The starting design is a 94-residue minibinder of helices and strands, and the predictions give it no settled position on its target, ribonuclease H from a Planctomycetota bacterium.

Target sequence: MTATKYCIWTDGACRGNPGHGGWAYIIRADDGTEDVCYDYDPSTTNNRMELTAVLEALRSIPEGSSAQLFSDSQYVVKGMSQWVAGWQKRNWRKADGKPVLNDDIWKRLVEIASSRKIQWNWVEAHAGQVENERCDALANRAIDEAP

Starting binder sequence: DSEILMALEEALRRVIRRRKERPRLRFMLRIYREGDFTVYTEVIIADFSPEEKERYREGFEEELRKIEERLGLRIRLEFDPEYPGLYFKVFVSR

The two are predicted to dock like this:
Amino acid sequence: MTATKYCIWTDGACRGNPGHGGWAYIIRADDGTEDVCYDYDPSTTNNRMELTAVLEALRSIPEGSSAQLFSDSQYVVKGMSQWVAGWQKRNWRKADGKPVLNDDIWKRLVEIASSRKIQWNWVEAHAGQVENERCDALANRAIDEAP
Amino acid sequence: DSEILMALEEALRRVIRRRKERPRLRFMLRIYREGDFTVYTEVIIADFSPEEKERYREGFEEELRKIEERLGLRIRLEFDPEYPGLYFKVFVSR
């Protein structure tokens, strides 16, 4: 049996930097099943929400799964495709000796992603891609509905 | 299909908005086909009392009946009162 294939859309939002944040994902399996999740964080940043959406989405699919992941975050896509290898080599430290920003989330994401086959796709925000726009709406709804 | 999803989501939001103190909520939704039905499993993870769960169930059923009438649908609700949060499984057909 082959592993289930997924399409994943993620987005994060934050009101201020730092501020009230929200994140969302949509996961569509090849059998048409769709999973949606969104949540709130009272004090965070946009980049942390973008990373959290991806982390939570990947955690929800089985090890060995194949997925195409779509994000409008160049931070996420460039991080996974270009920056993580160097960060791992330097033990997650910048040249000034300080930890890489958001290394707590990055470390978890790299570990989870390593047991899946993920194709990372950047998409332009607000360009009419339905699932990306729905994720944006859900992330903002999480903020609007938070205590 | 998107009209139905929007109606269901709006109905759920109306029911939950009545809650005076809104704890942190994680919303999850699964959509799939089962025979002639499209199934929407809506889950809200939070610490709800049994009384709150029953109130939300009653309110949601009322909203679902309005959707049935407005859109000409058949809707059946399954509710699990023992689930730690709110668990609504909504079966929709024409």

Every structure and outcome described here is computed rather than measured. Each trial makes substitutions in the binder and is compared with the parent, the best design up to that point.

What does R24F/R26E/I31V do to the starting design? It removes positive charges at loop residue Arg24 and first-strand residue Arg26 and shortens Ile31, none of which has a defined partner. The variant underperforms the parent in silico. It too lacks a reliable pose, so contacts cannot explain the difference.

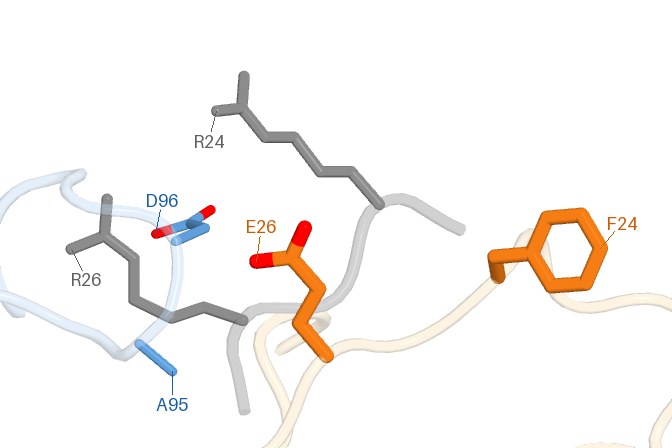
R26E and R24F near target Ala95 and Asp96, with the old binder laid onto the new pose, old side chains in gray, new ones in orange and target residues in blue. Each close-up shows one of several predicted models, with close polar atoms joined by dashes; only those that persist from model to model count as bonds in the text.

How does E9D fare? Glu9, in the binder's first helix, has no assignable contact, and aspartate keeps its charge on a shorter side chain. In silico this design outperforms the parent and replaces it. A confident pose appears, with Asp9 forming a salt bridge to target Arg141 and the binder's first strand pairing with a target strand. The shorter acid may hold its charge more steadily beside that arginine.

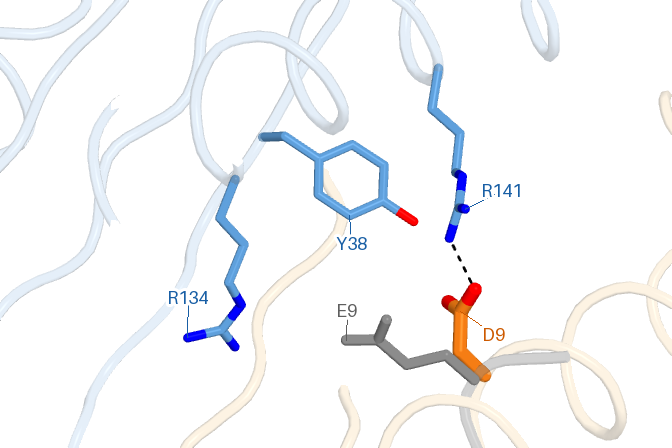
E9D with target Tyr38, Arg134 and Arg141.

What follows from K20L/P23S/R30N? Loop residues Lys20 and Pro23 only graze target Pro147, while Arg30 rests against target Thr33 and forms a salt bridge with target Asp35. The variant underperforms by a wide margin in silico and has no dependable pose. Losing the salt bridge is a plausible cause, though the loop substitutions may contribute.

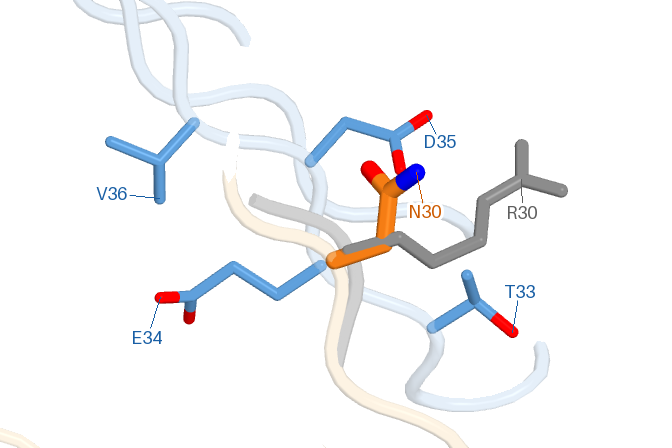
R30N laid onto the parent's pose, beside target Thr33, Glu34, Asp35 and Val36.

Where does R13S/K20L/Y83S leave the design? Helix residue Arg13 lies against target Arg141, despite their like charges, and pairs with target Glu145. Lys20 brushes target Pro147, and loop residue Tyr83 has no steady partner. The result greatly underperforms the parent in silico, and the binder can no longer be placed with confidence. Serine cannot replace the Arg13 salt bridge, which may matter, but that change is not isolated.

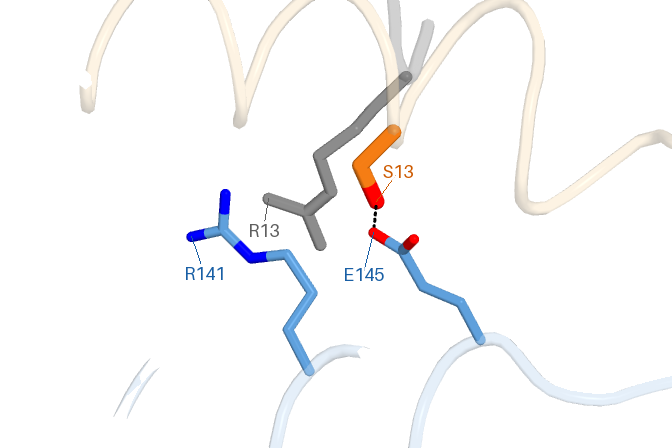
R13S with target Arg141 and Glu145.

What happens with F27Q? Phe27, in the first strand, shares a backbone hydrogen bond with target Tyr38 and also packs against it. In silico the variant heavily underperforms, leaving no reliable pose. This particular parent may depend on the ring's packing to stay seated, although there are no new contacts to confirm that.

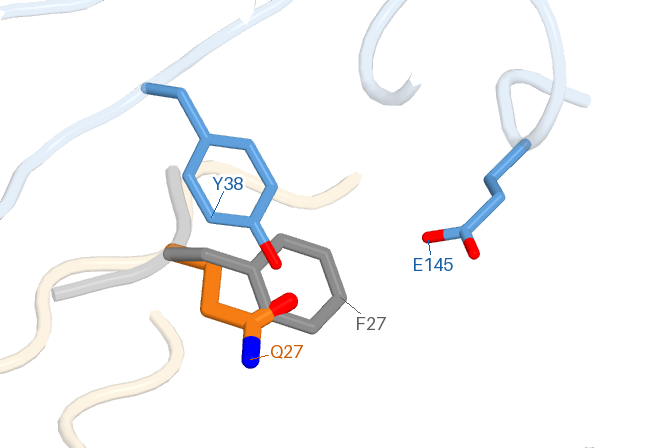
F27Q with target Tyr38 and Glu145.

What is the effect of L25G? Leu25, early in the first strand, makes only glancing contact with target Asp39 and Tyr40. The variant far outperforms the parent in silico, and Gly25 is carried forward with Asp9. Glycine merely skims target Asp39, so contacts do not explain the gain. Removing bulk or freeing the backbone may help the strand settle.

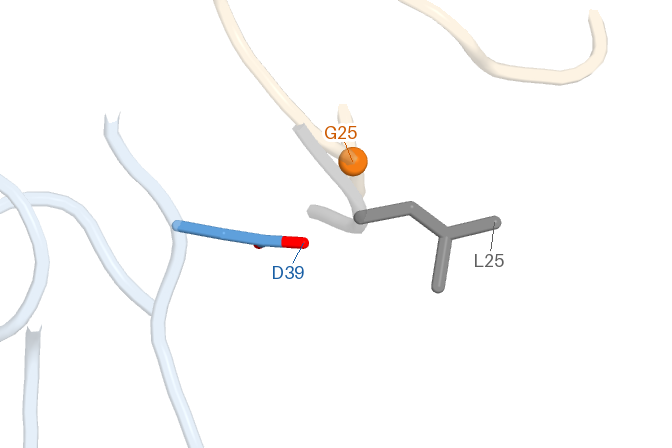
L25G with target Asp39.

How does the new parent respond to F27Y/R30D/Y87F? Phe27 sits against target Tyr38, and Arg30 against target Thr33 and Asp35, forming a salt bridge with the latter. Tyr87, in the fourth strand, makes no lasting contact. The design underperforms severely in silico and loses its defined pose. Asp30 would put a negative charge beside target Asp35, a likely penalty, though the other substitutions cannot be cleared.

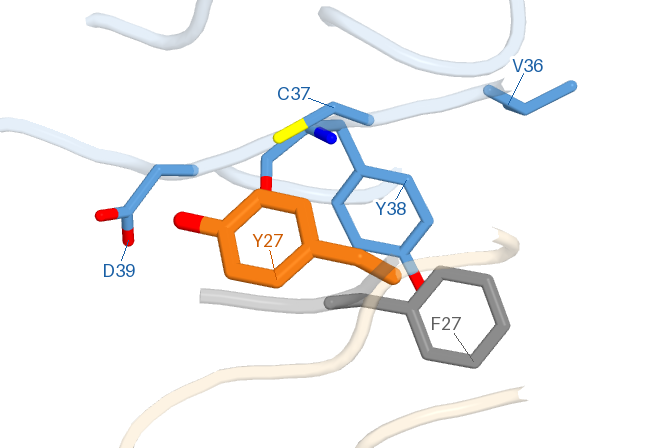
F27Y laid onto the parent's pose, with target Val36, Cys37, Tyr38 and Asp39.

What comes of G25M/R30Y/I31V, all in the first strand? Gly25 grazes target Asp39, Arg30 pairs with target Asp35, and Ile31 meets target Glu34 through packing and a backbone hydrogen bond. In silico this combination greatly underperforms, with no trustworthy placement. It restores bulk at position 25, removes a charge pair and trims a packing side chain, any of which could be responsible.

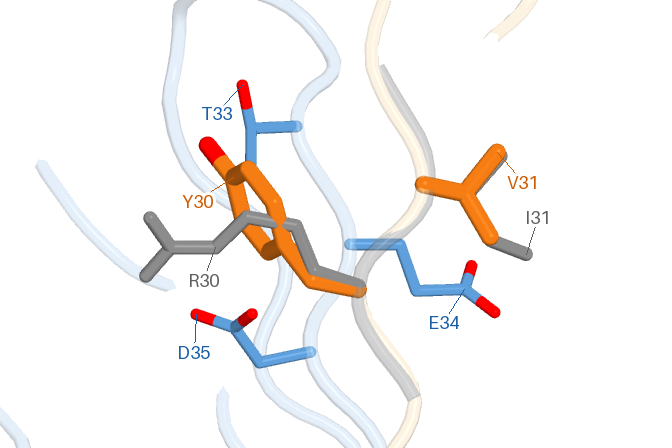
R30Y and I31V laid onto the parent's pose, with target Thr33, Glu34 and Asp35.

How does R17Y/F27Q/L29A compare? Loop residue Arg17 forms a salt bridge with target Glu145, while Phe27 and Leu29 lie against target Tyr38 and Val36, respectively. The variant underperforms the parent in silico. Tyr17 only brushes target Tyr38 and Glu145, and Ala29 keeps the backbone bond to target Val36 but loses the packing. Gln27 retains the old contacts and adds a hydrogen bond to target Tyr38, so the cost more probably arises at position 17 or 29.

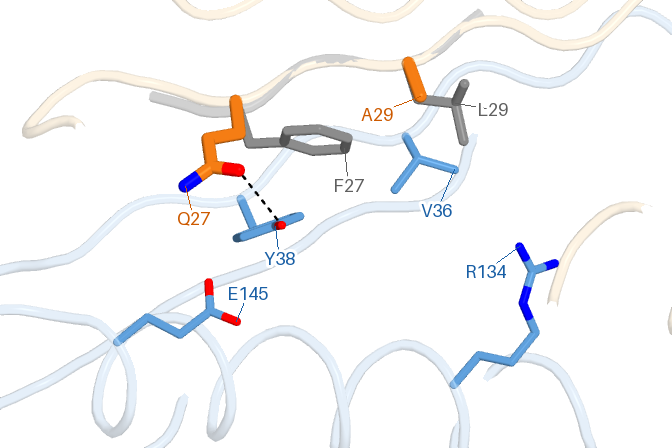
F27Q and L29A with target Val36, Tyr38, Arg134 and Glu145.

What about R13Y/R24I/L29I? Arg13 contacts target Arg141 and Glu145, Arg24 leans on target Pro147, and Leu29 on target Val36. The design underperforms in silico by a large margin. Tyr13 touches target Glu145 without a salt bridge, Ile24 barely reaches target Glu145 and Pro147, and binder Tyr32 loses its packing against target Thr33. Ile29 preserves leucine's contacts, which points tentatively to the lost arginines.

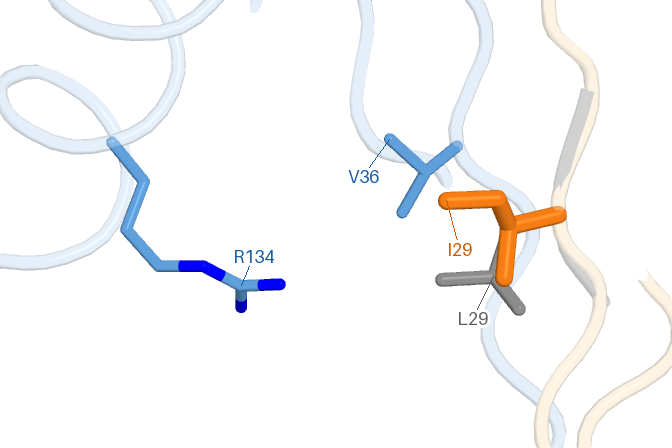
L29I with target Val36 and Arg134.

What does D9Q/R13Q/L29Y bring? Asp9 and Arg13 form salt bridges with target Arg141 and Glu145, respectively, and Leu29 adjoins target Val36. In silico the variant underperforms the parent. Gln9 scarcely touches target Arg141, while Gln13 packs against and hydrogen-bonds to target Glu145. Tyr29 keeps leucine's contacts, but binder Ile31 stops packing against target Glu34. Neutral amides are probably incomplete replacements for the charges, though tyrosine may also disturb the strand.

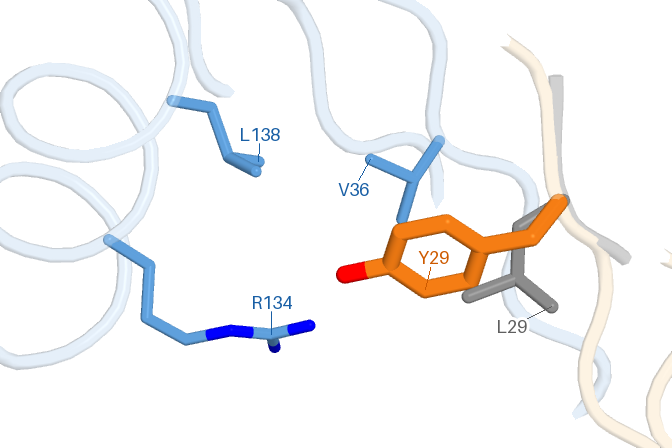
L29Y with target Val36, Arg134 and Leu138.

How does the design take M28S? Met28, in the first strand, nestles against target Cys37. This single substitution sharply underperforms in silico, and the pose becomes uncertain. Small, polar serine probably cannot supply the nonpolar contact that methionine makes there.

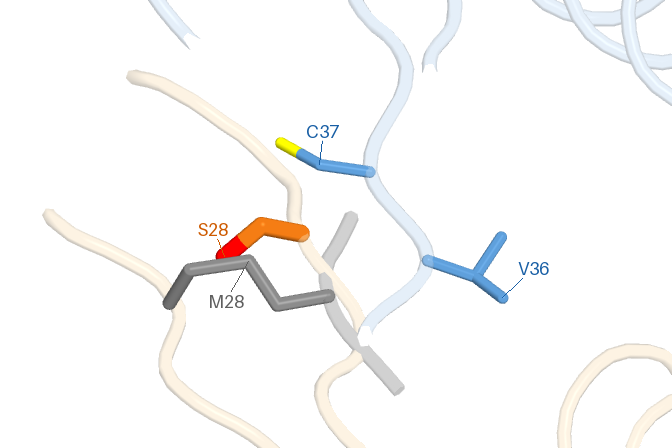
M28S with target Val36 and Cys37.

What results from E52Q? Glu52, in the binder's second helix, has no regular contact with the target. The variant performs about level with the parent in silico and is not kept. Gln52 finds no partner either, suggesting that this charge matters little to the interface.

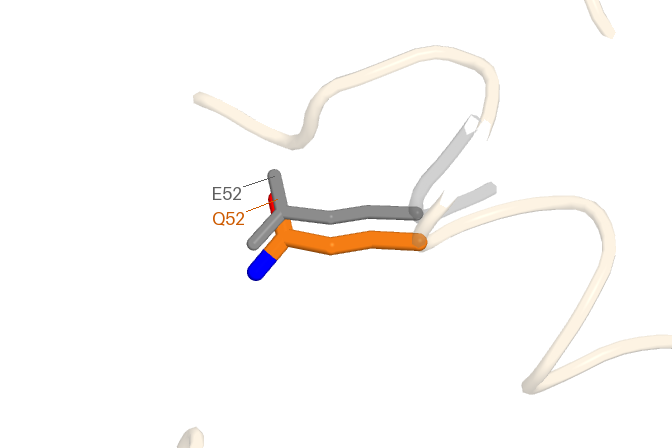
E52Q, with no target residue close enough to be drawn.

How does R22V/R24P/R30N turn out? In the loop, Arg22 has no steady partner and Arg24 rests on target Pro147, while strand residue Arg30 contacts target Thr33 and Asp35. In silico the design strongly underperforms and has no settled pose. Proline may constrain the loop unfavorably. Every variant that replaces Arg30 also loses its pose, which implicates that residue's salt bridge, although it is never changed alone.

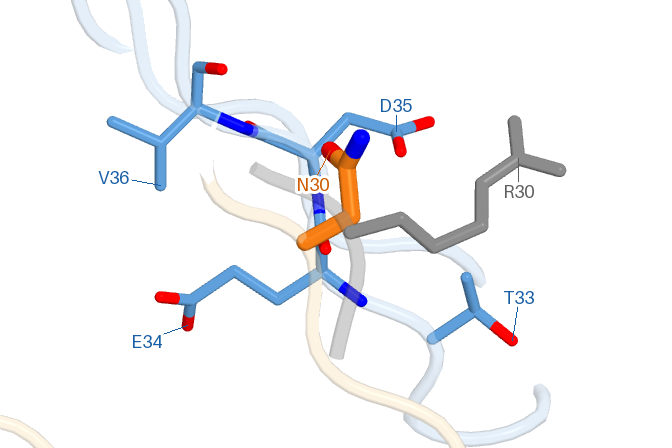
R30N laid onto the parent's pose, with target Thr33, Glu34, Asp35 and Val36.

What is the outcome of F27Q/V43T/D47E? Phe27 has its backbone bond and packing with target Tyr38, whereas Val43 in the second strand and Asp47 in a loop have no stable target contact. The variant outperforms the parent in silico, and all three substitutions are kept. Gln27 preserves the old contacts and adds a hydrogen bond to target Tyr38, and binder Arg13 gains one to the same residue. Thr43 and Glu47 stay out of contact. The added bonds may help, but F27Q also appears in two underperforming variants, so its value seems to depend on the surrounding sequence, perhaps including Gly25.

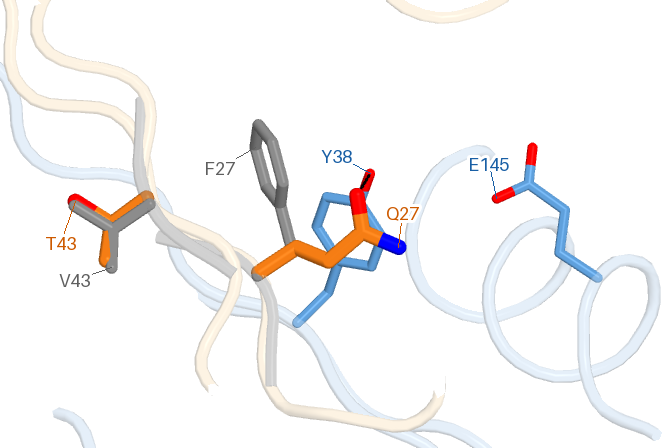
F27Q and V43T with target Tyr38 and Glu145.

Where does R24Y/S49T/Y83H lead? All three positions lie in loops, and only Arg24, against target Pro147, has a steady contact. In silico this design outperforms the parent and takes its place. Tyr24 just grazes target Glu145, and neither Thr49 nor His83 engages the target. The contacts do not account for the gain or single out a substitution.

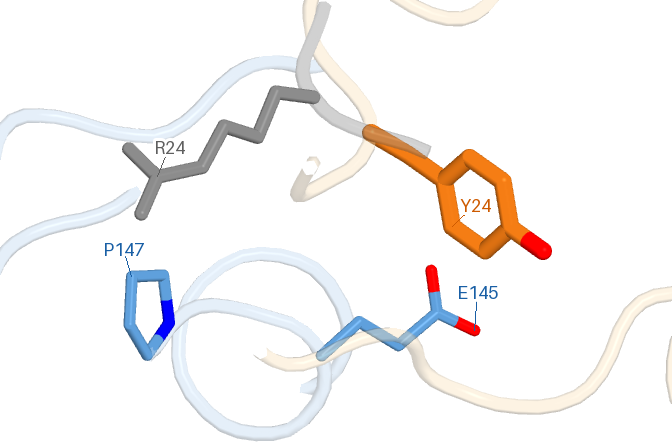
R24Y with target Glu145 and Pro147.

What does M28V do? It exchanges Met28, which lies against target Cys37, for a shorter, branched nonpolar residue. The variant greatly underperforms in silico. Val28 hardly reaches target Val36 and Cys37, Gln27 loses its added hydrogen bond to target Tyr38, and Arg30 no longer packs against target Asp35. Tyr24 gains packing with target Tyr40, Ala146 and Pro147, evidently too little to compensate. Together with M28S, this suggests that the position needs methionine's reach.

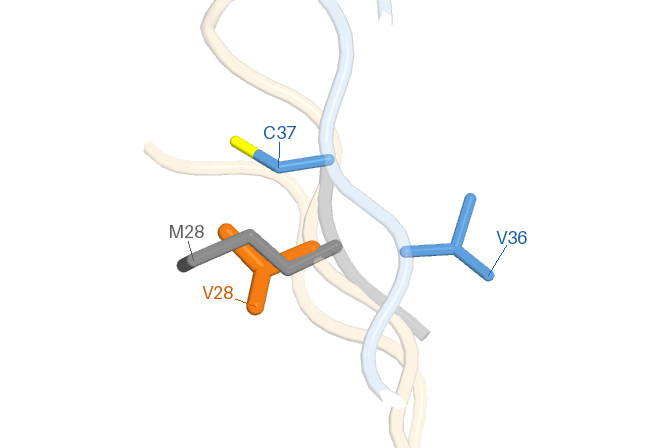
M28V with target Val36 and Cys37.

How does Q27M fare? Besides its backbone bond and packing with target Tyr38, Gln27 hydrogen-bonds to target Tyr38 and Glu145. In silico the variant underperforms the parent by a wide margin. Met27 keeps the backbone bond and packing, and binder Tyr24 gains contact with target Pro147, but the other hydrogen bonds at position 27 vanish. In this parent, the polar amide appears to supply something that similar size alone cannot.

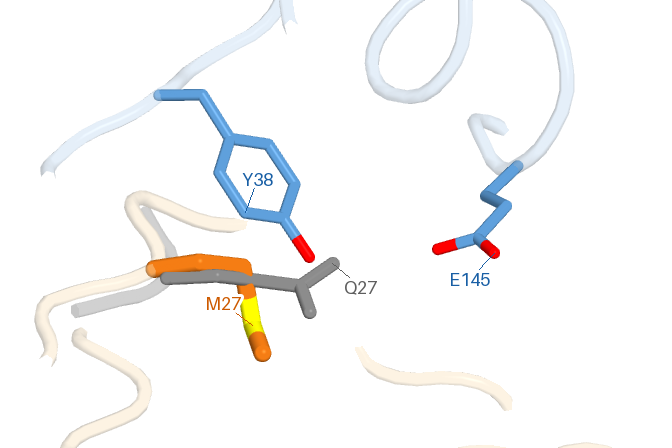
Q27M with target Tyr38 and Glu145.

The best design overall carries E9D/R24Y/L25G/F27Q/V43T/D47E/S49T/Y83H. It far outperforms the starting design in silico and has a confidently predicted interface.

Final binder sequence: DSEILMALDEALRRVIRRRKERPYGRQMLRIYREGDFTVYTETIIAEFTPEEKERYREGFEEELRKIEERLGLRIRLEFDPEHPGLYFKVFVSR

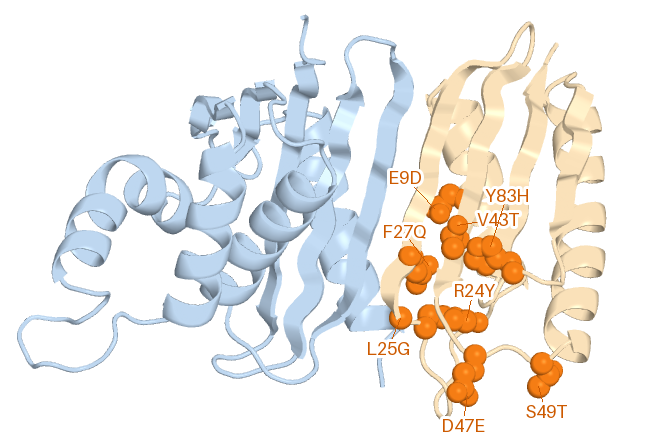
The whole final complex, with the target in pale blue, the binder in pale orange and side chains that differ from the start as orange spheres.

The predictions favor a binder that lays a strand alongside the target's, with backbone hydrogen bonds from binder Gln27, Leu29 and Ile31 to target Tyr38, Val36 and Glu34, respectively. Along that strand they favor glycine at 25, a long nonpolar methionine at 28 against target Cys37, and enough bulk at 29 to pack against target Val36. In the final sequence, position 27 prefers an amide that can hydrogen-bond to target Tyr38 and Glu145. Binder Tyr32 and Pro23 add packing against target Thr33 and Pro147, and binder Arg18 hydrogen-bonds to the backbone of target Ala146.

Complementary charges surround this pairing in the model. Binder Arg26 meets target Asp39 and Glu56, binder Arg30 meets target Asp35, binder Arg13 meets target Glu145, and the short acid of binder Asp9 meets target Arg141.

The predictions argue against shortening Met28, replacing Gln27 with methionine or having a bulky residue at 25. They also disfavor removing the arginines at 13, 26 and 30, although that evidence comes only from combined substitutions.